The target was a ribosome hibernation promoting factor from Planctomycetota: MRIDVVGLKFELTDAIREYAESKSEKLTRYFDRTQMITIRLSERTKRAGEFDVEIVTDVEKHENFVSTASGDDLYLTIDSAVNKMSRQLTDFKEKLKLSSHHPDAPR

The starting design was a 72-residue helical minibinder: DEEVERLAEEIIKSNPSKQDVMLTVHKRAESLSPSKQEEIRKLKKKAYLAGKRGDEAAFKKYLYQIVEILLQ

The two are predicted to dock like this:
Amino acid sequence: MRIDVVGLKFELTDAIREYAESKSEKLTRYFDRTQMITIRLSERTKRAGEFDVEIVTDVEKHENFVSTASGDDLYLTIDSAVNKMSRQLTDFKEKLKLSSHHPDAPR
Amino acid sequence: DEEVERLAEEIIKSNPSKQDVMLTVHKRAESLSPSKQEEIRKLKKKAYLAGKRGDEAAFKKYLYQIVEILLQ
Repeated sequence: MRIDVVGLKFELTDAIREYAESKSEKLTRYFDRTQMITIRLSERTKRAGEFDVEIVTDVEKHENFVSTASGDDLYLTIDSAVNKMSRQLTDFKEKLKLSSHHPDAPR
Repeated sequence: DEEVERLAEEIIKSNPSKQDVMLTVHKRAESLSPSKQEEIRKLKKKAYLAGKRGDEAAFKKYLYQIVEILLQ
């Protein structure tokens, strides 16, 4: 499993890359079918200090999951995109449990 | 006050870049209330923009204000 961090239109420092990688590692612990995570970071050219984050997660035997977030604090924006991705992966994992002879869990 | 100045100077001294300083602030703020985190977020934006324009005095001023919140 691999995590790639790509910076667009701003300097991707080691601190930023390491933070995004560290924050995203928990996504792989929640769902072991995750094959690759790509995190795209950008700063808006006309609004300095405003950032966009996109996460694309490749999952075995499924189309890719995508999450996006925007904000004026890079690290909080990364947190937001990761949290949205975590929710998507958790929802998908729960759908898999329901389709596999499990139980009378209510919906 | 003296504790605010000491912590702010330690954060600056311990981190080789303004981005590393901002990351340290982010990590310290994660355990604070949402209200305090929002106050820090606004100050981090001011500090980021000050650093981008090369205004070292303004950057340090905003960092001191952030540290005041961290120590509350």

The site combined exposed hydrophobic side chains with several acidic ones. The binder's second helix lay against target I16, Y19, Y75, L76 and D79, all in helices. Its third helix ran past the target's loop residues D72, D73, A48 and G49 to the strand residues E43 and F51.

All structures and binding outcomes described here were computed, and none was measured. Each step changed the best design so far, called the baseline, and was compared with it.

## Step 1: E30D and R41F

Binder E30, in helix 2, sat near the like charge of target D79. R41, in helix 3, formed a salt bridge with target D72 and packed against D73 and L76. With E30D and R41F, the design ranked lower and could not be placed reliably on the target. Phenylalanine probably suited the acidic loop poorly, although the two changes were not separated.

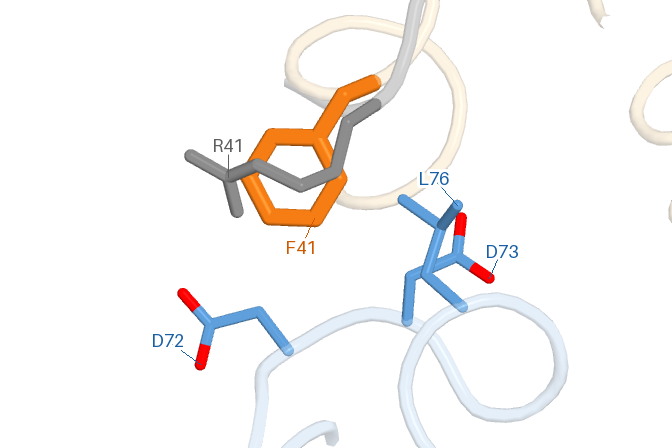
R41F beside target D72, D73 and L76, with the old side chain in gray, the new one in orange and target residues in blue. The close-ups each come from a single predicted structure, whose polar contacts are dashed; the discussion ignores those that don't recur across predictions.

## Step 2: E30Q

E30Q removed the binder's negative charge next to target D79. Predicted binding was essentially unchanged, and the baseline was kept. Q30 only grazed target Y19 and D79, while binder Q19 lost a hydrogen bond to target Y75. Either the repulsion cost little or its relief was offset.

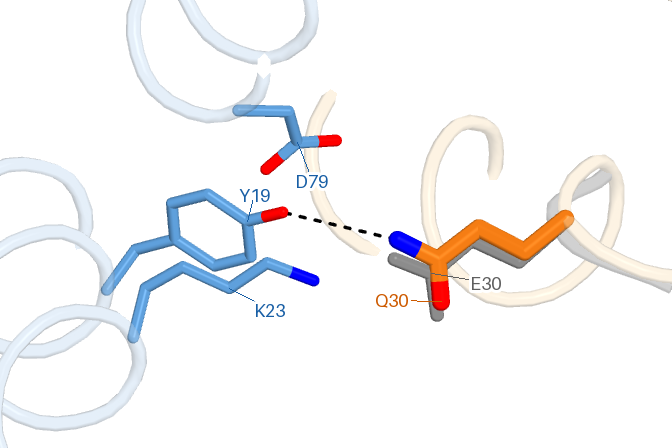
E30Q with target Y19, K23 and D79.

## Step 3: I11M and D20Y

I11M altered a helix 1 residue with no steady target contact, and D20Y a helix 2 residue that just brushed target A15. The variant ranked higher and became the baseline. Y20 packed against target A15 and hydrogen-bonded to E18, whereas M11 made no lasting contact. Binder K44 also gained packing against target D73, and Q19 lost a hydrogen bond to target Y75. Replacing a carboxylate with a larger hydrogen-bond donor near an acidic residue plausibly helped, but a contribution from I11M could not be excluded.

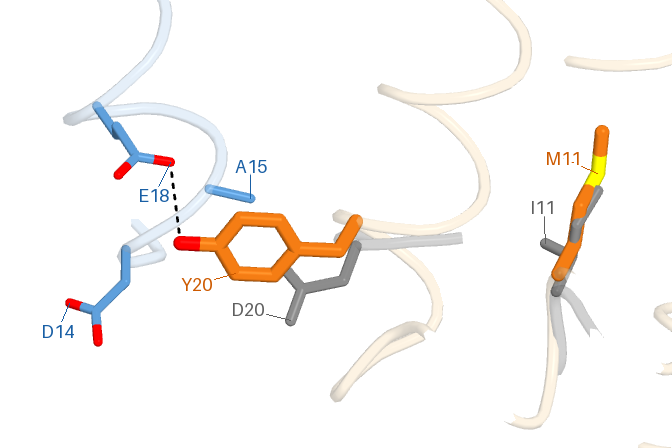
D20Y and I11M, shown with target D14, A15 and E18.

## Step 4: T24A and Y48L

Binder T24, in helix 2, had no steady partner. Y48, in helix 3, hydrogen-bonded to target E43 and rested against E43, G49 and F51. T24A with Y48L greatly reduced predicted binding, leaving no dependable model of the complex. Leucine has neither the flat ring nor the hydroxyl of tyrosine, which made Y48L the likelier cause.

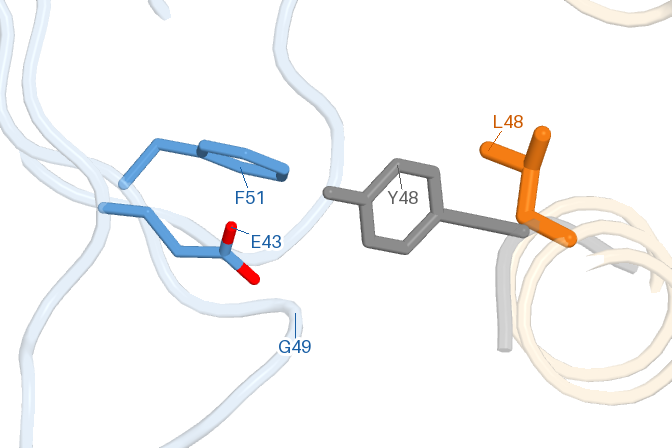
Y48L with target E43, G49 and F51.

## Step 5: M22V and H26L

M22V and H26L both fell in helix 2. M22 had lightly touched target Y75, while H26 had hydrogen-bonded to target Y19 and D79 and nestled among Y19, Y75 and L76. The design ranked far lower, and its placement was uncertain. Leucine cannot supply those hydrogen bonds, and the β-branched valine may also have weakened the helix.

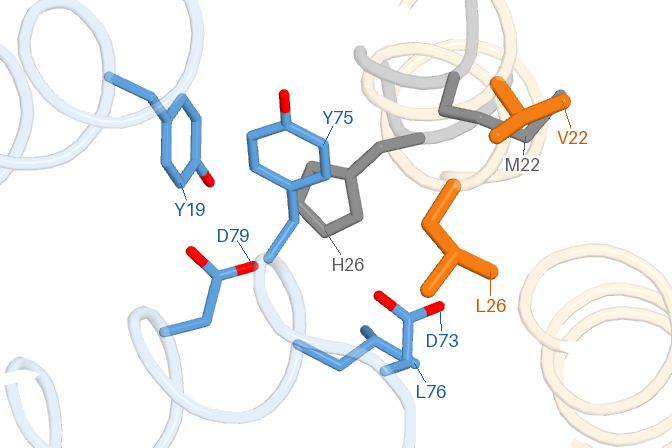
H26L and M22V laid onto the earlier design's pose, with target Y19, D73, Y75, L76 and D79.

## Step 6: L23S and Y48M

L23S replaced the helix 2 leucine lying against target Y19 and Y75, and Y48M replaced the tyrosine at target E43, G49 and F51. Predicted binding was sharply reduced, with no convincing bound arrangement. Serine would cover little of the two aromatic rings, and methionine lacks a hydroxyl for E43, so both patches may have suffered.

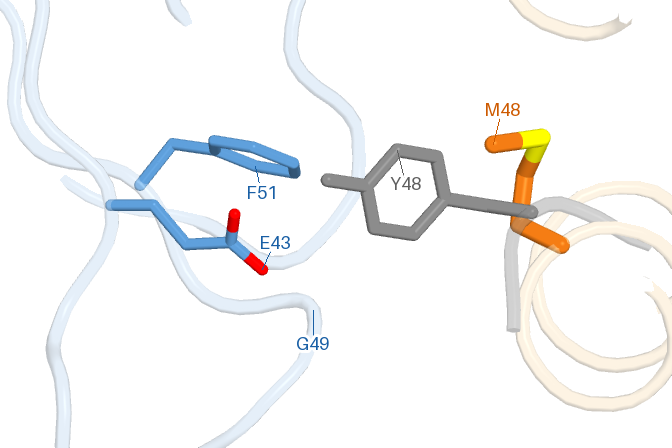
Y48M with target E43, G49 and F51.

## Step 7: Q19Y and Y20H

In the baseline, binder Q19 in helix 2 packed against target T13 and I16 and had a backbone hydrogen bond with Y75. Its neighbor Y20 engaged target A15 and E18. Combining Q19Y with Y20H gave a design that ranked lower. The new tyrosine kept the glutamine's contacts, while H20 stayed against A15 but made no hydrogen bond to E18. Histidine's shorter reach may explain the decline, though added bulk at position 19 could have contributed.

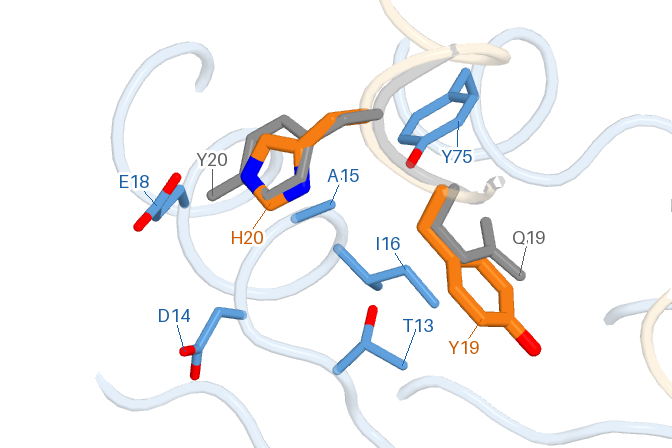
Q19Y and Y20H with target T13, D14, A15, I16, E18 and Y75.

## Step 8: Q19I and Y48I

Q19I put isoleucine where glutamine had met target T13, I16 and Y75, and Y48I did the same where tyrosine had met target E43, G49 and F51. This pair ranked far below the baseline and yielded no trustworthy pose. Losing the ring and hydroxyl probably hurt, and branching close to the backbone may have fitted poorly in either helix.

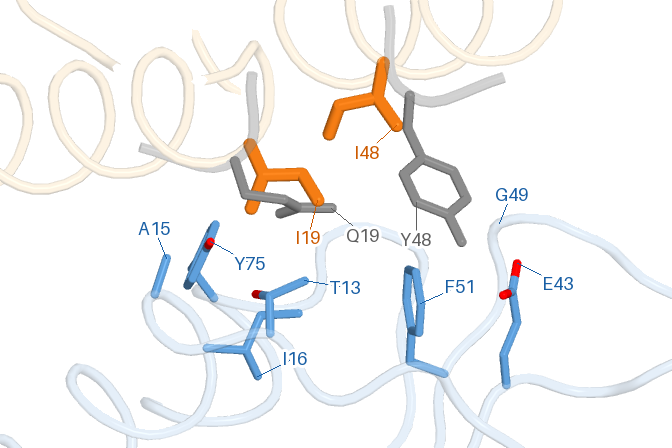
Q19I and Y48I with target T13, A15, I16, E43, G49, F51 and Y75.

## Step 9: Q19M

Q19M alone replaced the glutamine beside target T13, I16 and Y75. Predicted binding improved, and the change was carried forward. M19 packed against I16 and Y75 instead of T13 and I16, and the backbone hydrogen bond persisted. Binder K45 also regained the salt bridge to target D72 seen in the starting design. Methionine is flexible and unbranched near the backbone like glutamine, but its nonpolar end probably matched these hydrophobic neighbors better.

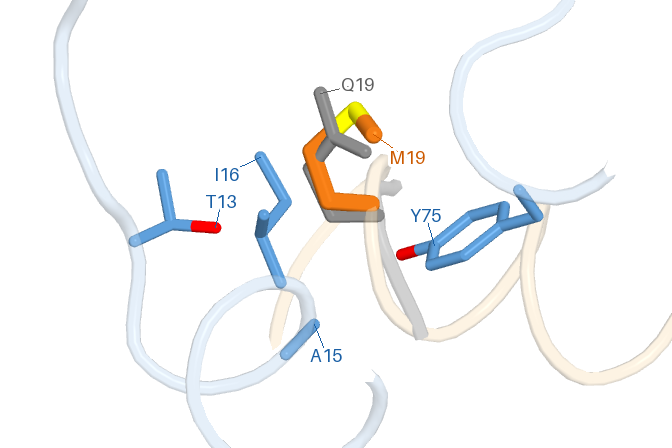
Q19M with target T13, A15, I16 and Y75.

## Step 10: L23Q and H26E

L23Q and H26E changed two binder residues that packed against target Y19 and Y75, with H26 also hydrogen-bonding to Y19 and D79. The result ranked far lower, and no reliable complex emerged. Glutamine would bring a polar amide onto the aromatic patch, and glutamate a negative charge next to D79. Either could account for the loss.

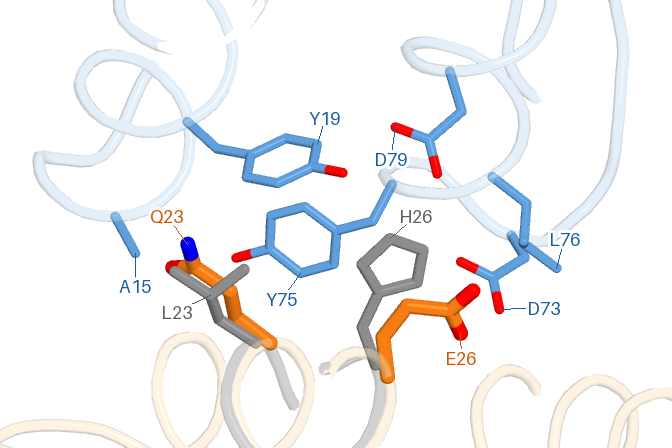
L23Q and H26E laid onto the earlier design's pose, with target A15, Y19, D73, Y75, L76 and D79.

## Step 11: K60R

K60R exchanged one basic residue for another at a helix 4 position without steady target contact. The ranking hardly moved, so K60 stayed. Arginine found no partner on the target either, consistent with a conservative change outside the interface.

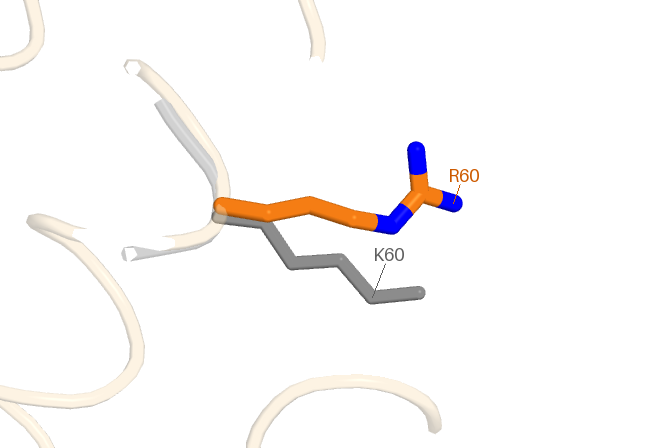
K60R, with no target residue close enough to be drawn.

## Step 12: Q37R

Q37R added a positive charge to helix 3, where glutamine had made no lasting target contact. Predicted binding remained about the same, and the change was not kept. R37 did not engage the target, although binder R41 picked up packing against target D73. Extra charge seemed to offer little without an acidic partner in reach.

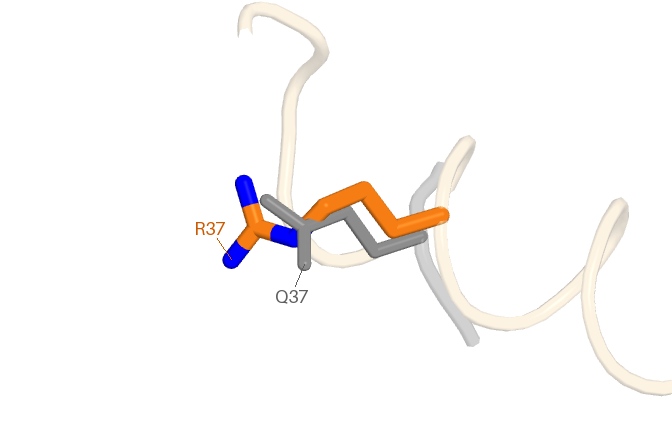
Q37R, with no target residue near enough to appear.

## Step 13: Y20R and H26F

Y20R replaced the tyrosine that now lay against target D14 and A15 and hydrogen-bonded to E18. H26F replaced the histidine bonded to target Y19 and D79. Together they greatly reduced predicted binding. R20 kept the A15 contact and formed a salt bridge with E18, while F26 still packed against Y19, Y75 and L76 but lacked the hydrogen bonds. Elsewhere, binder M19 gained packing with target T13, and K44 lost its packing with target D73. This suggested that a ring alone was insufficient at position 26, although Y20R may have shared responsibility.

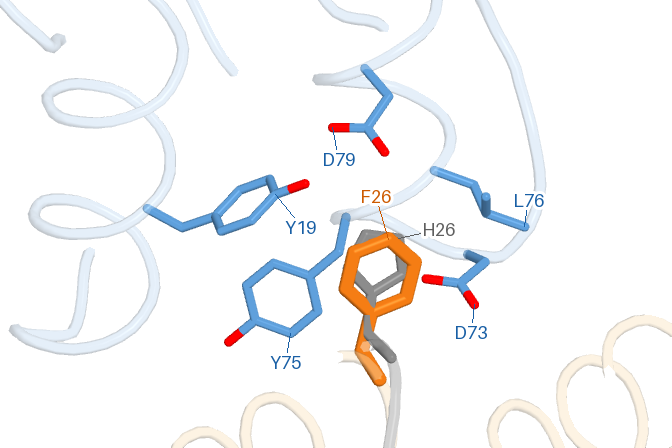
H26F with target Y19, D73, Y75, L76 and D79.

## Step 14: L23V and L49R

L23V shortened the side chain covering target Y19 and Y75, and L49R replaced a helix 3 leucine touching target A48. The variant ranked far lower and had no well-defined position on the target. Valine may have fallen short of the tyrosines, and arginine may have disrupted a small nonpolar contact.

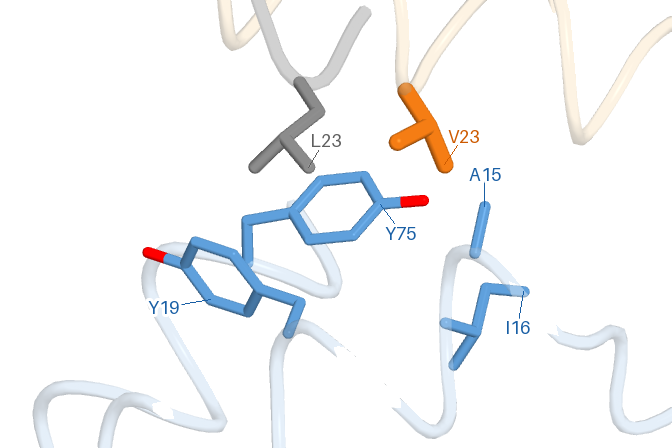
L23V with target A15, I16, Y19 and Y75.

## Step 15: M19I

M19I substituted another hydrophobic residue for the methionine against target I16 and Y75. This single change severely reduced predicted binding, and the complex could not be modelled with confidence. Shape therefore appeared to matter as well as hydrophobicity. Unlike glutamine, tyrosine and methionine, isoleucine branches at the β-carbon, where it may have crowded the close approach to Y75.

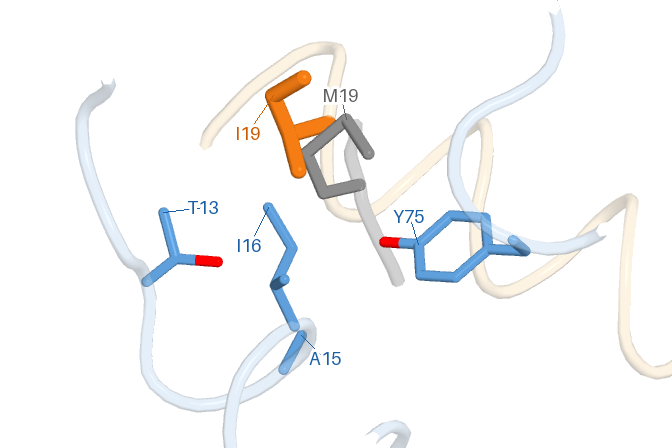
M19I with target T13, A15, I16 and Y75.

## Step 16: K45N and Y48R

Binder K45, in helix 3, formed salt bridges with target E50 and D72, one turn from where Y48 met target E43, G49 and F51. With K45N and Y48R, the design ranked far lower and gave no credible pose. Asparagine could not retain the salt bridges. Arginine might in principle pair with E43, but probably could not reproduce the tyrosine's fit.

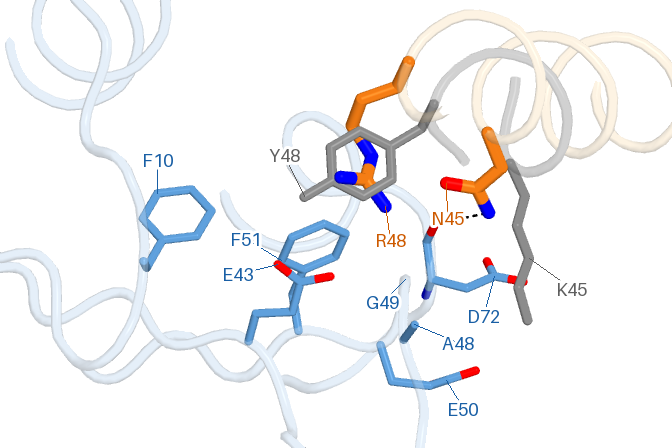
Y48R and K45N with target F10, E43, A48, G49, E50, F51 and D72.

## Step 17: D1S and K27L

D1S changed the binder's N-terminal residue and K27L a helix 2 residue, neither of which had steady target contact. Predicted binding improved, and both changes were retained. S1 remained unengaged, while L27 made glancing contact with target Y19. Leucine may have extended the hydrophobic face or stabilized the helix, but so slight a contact did not clearly explain the gain, and neither change was tested alone.

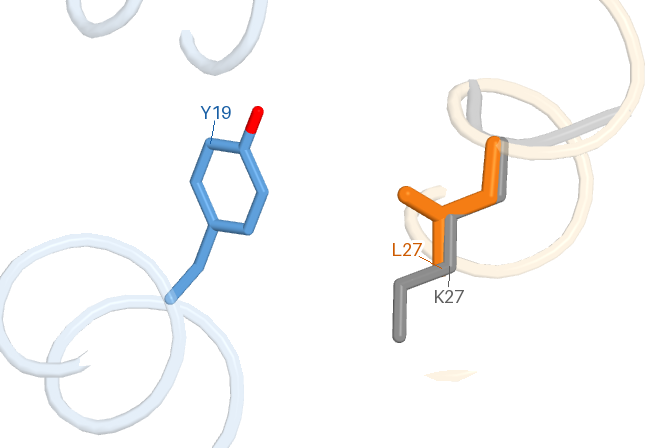
K27L with target Y19.

## The final design and what the target favors

The best design carried D1S, I11M, Q19M, D20Y and K27L, and ranked far higher than the start, with a confidently predicted interface: SEEVERLAEEMIKSNPSKMYVMLTVHLRAESLSPSKQEEIRKLKKKAYLAGKRGDEAAFKKYLYQIVEILLQ

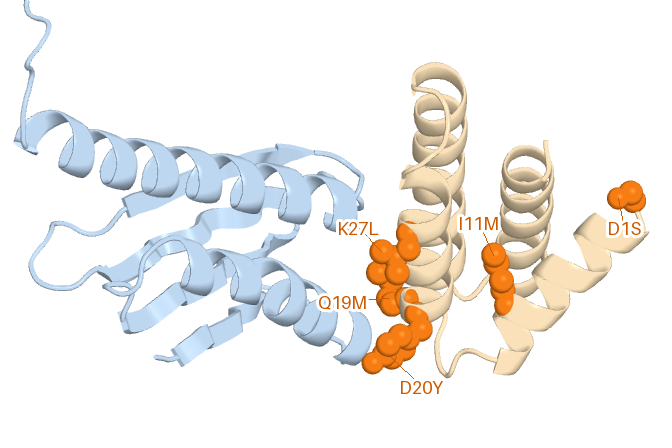
The final complex, with the target in pale blue, the binder in pale orange and side chains that differ from the start as orange spheres.

The predictions favored a binder whose second helix covered the target's hydrophobic patch and hydrogen-bonded to the acidic residues around it. This meant a flexible, nonpolar methionine at binder position 19 against target I16 and Y75, and a tyrosine at 20 reaching target E18. It also meant a leucine at 23 across target Y19 and Y75, and a histidine at 26 that combined packing with hydrogen bonds to target Y19 and D79. A leucine at 27 may have helped at the edge.

On the third helix, the favored design kept Y48 against target E43, G49 and F51, and L49 against target A48. Its basic residues met acidic partners directly: R41 and K45 paired with target D72, K44 with D73, and K52 with E43. K44 and K52 were never varied.

The predictions argued most directly against isoleucine at binder position 19. Every variant that replaced L23, H26 or Y48 also ranked far lower, though always with a second change present, so these residues are best preserved, as are the salt bridges. Neutralizing E30 or placing arginine away from the interface brought no predicted benefit.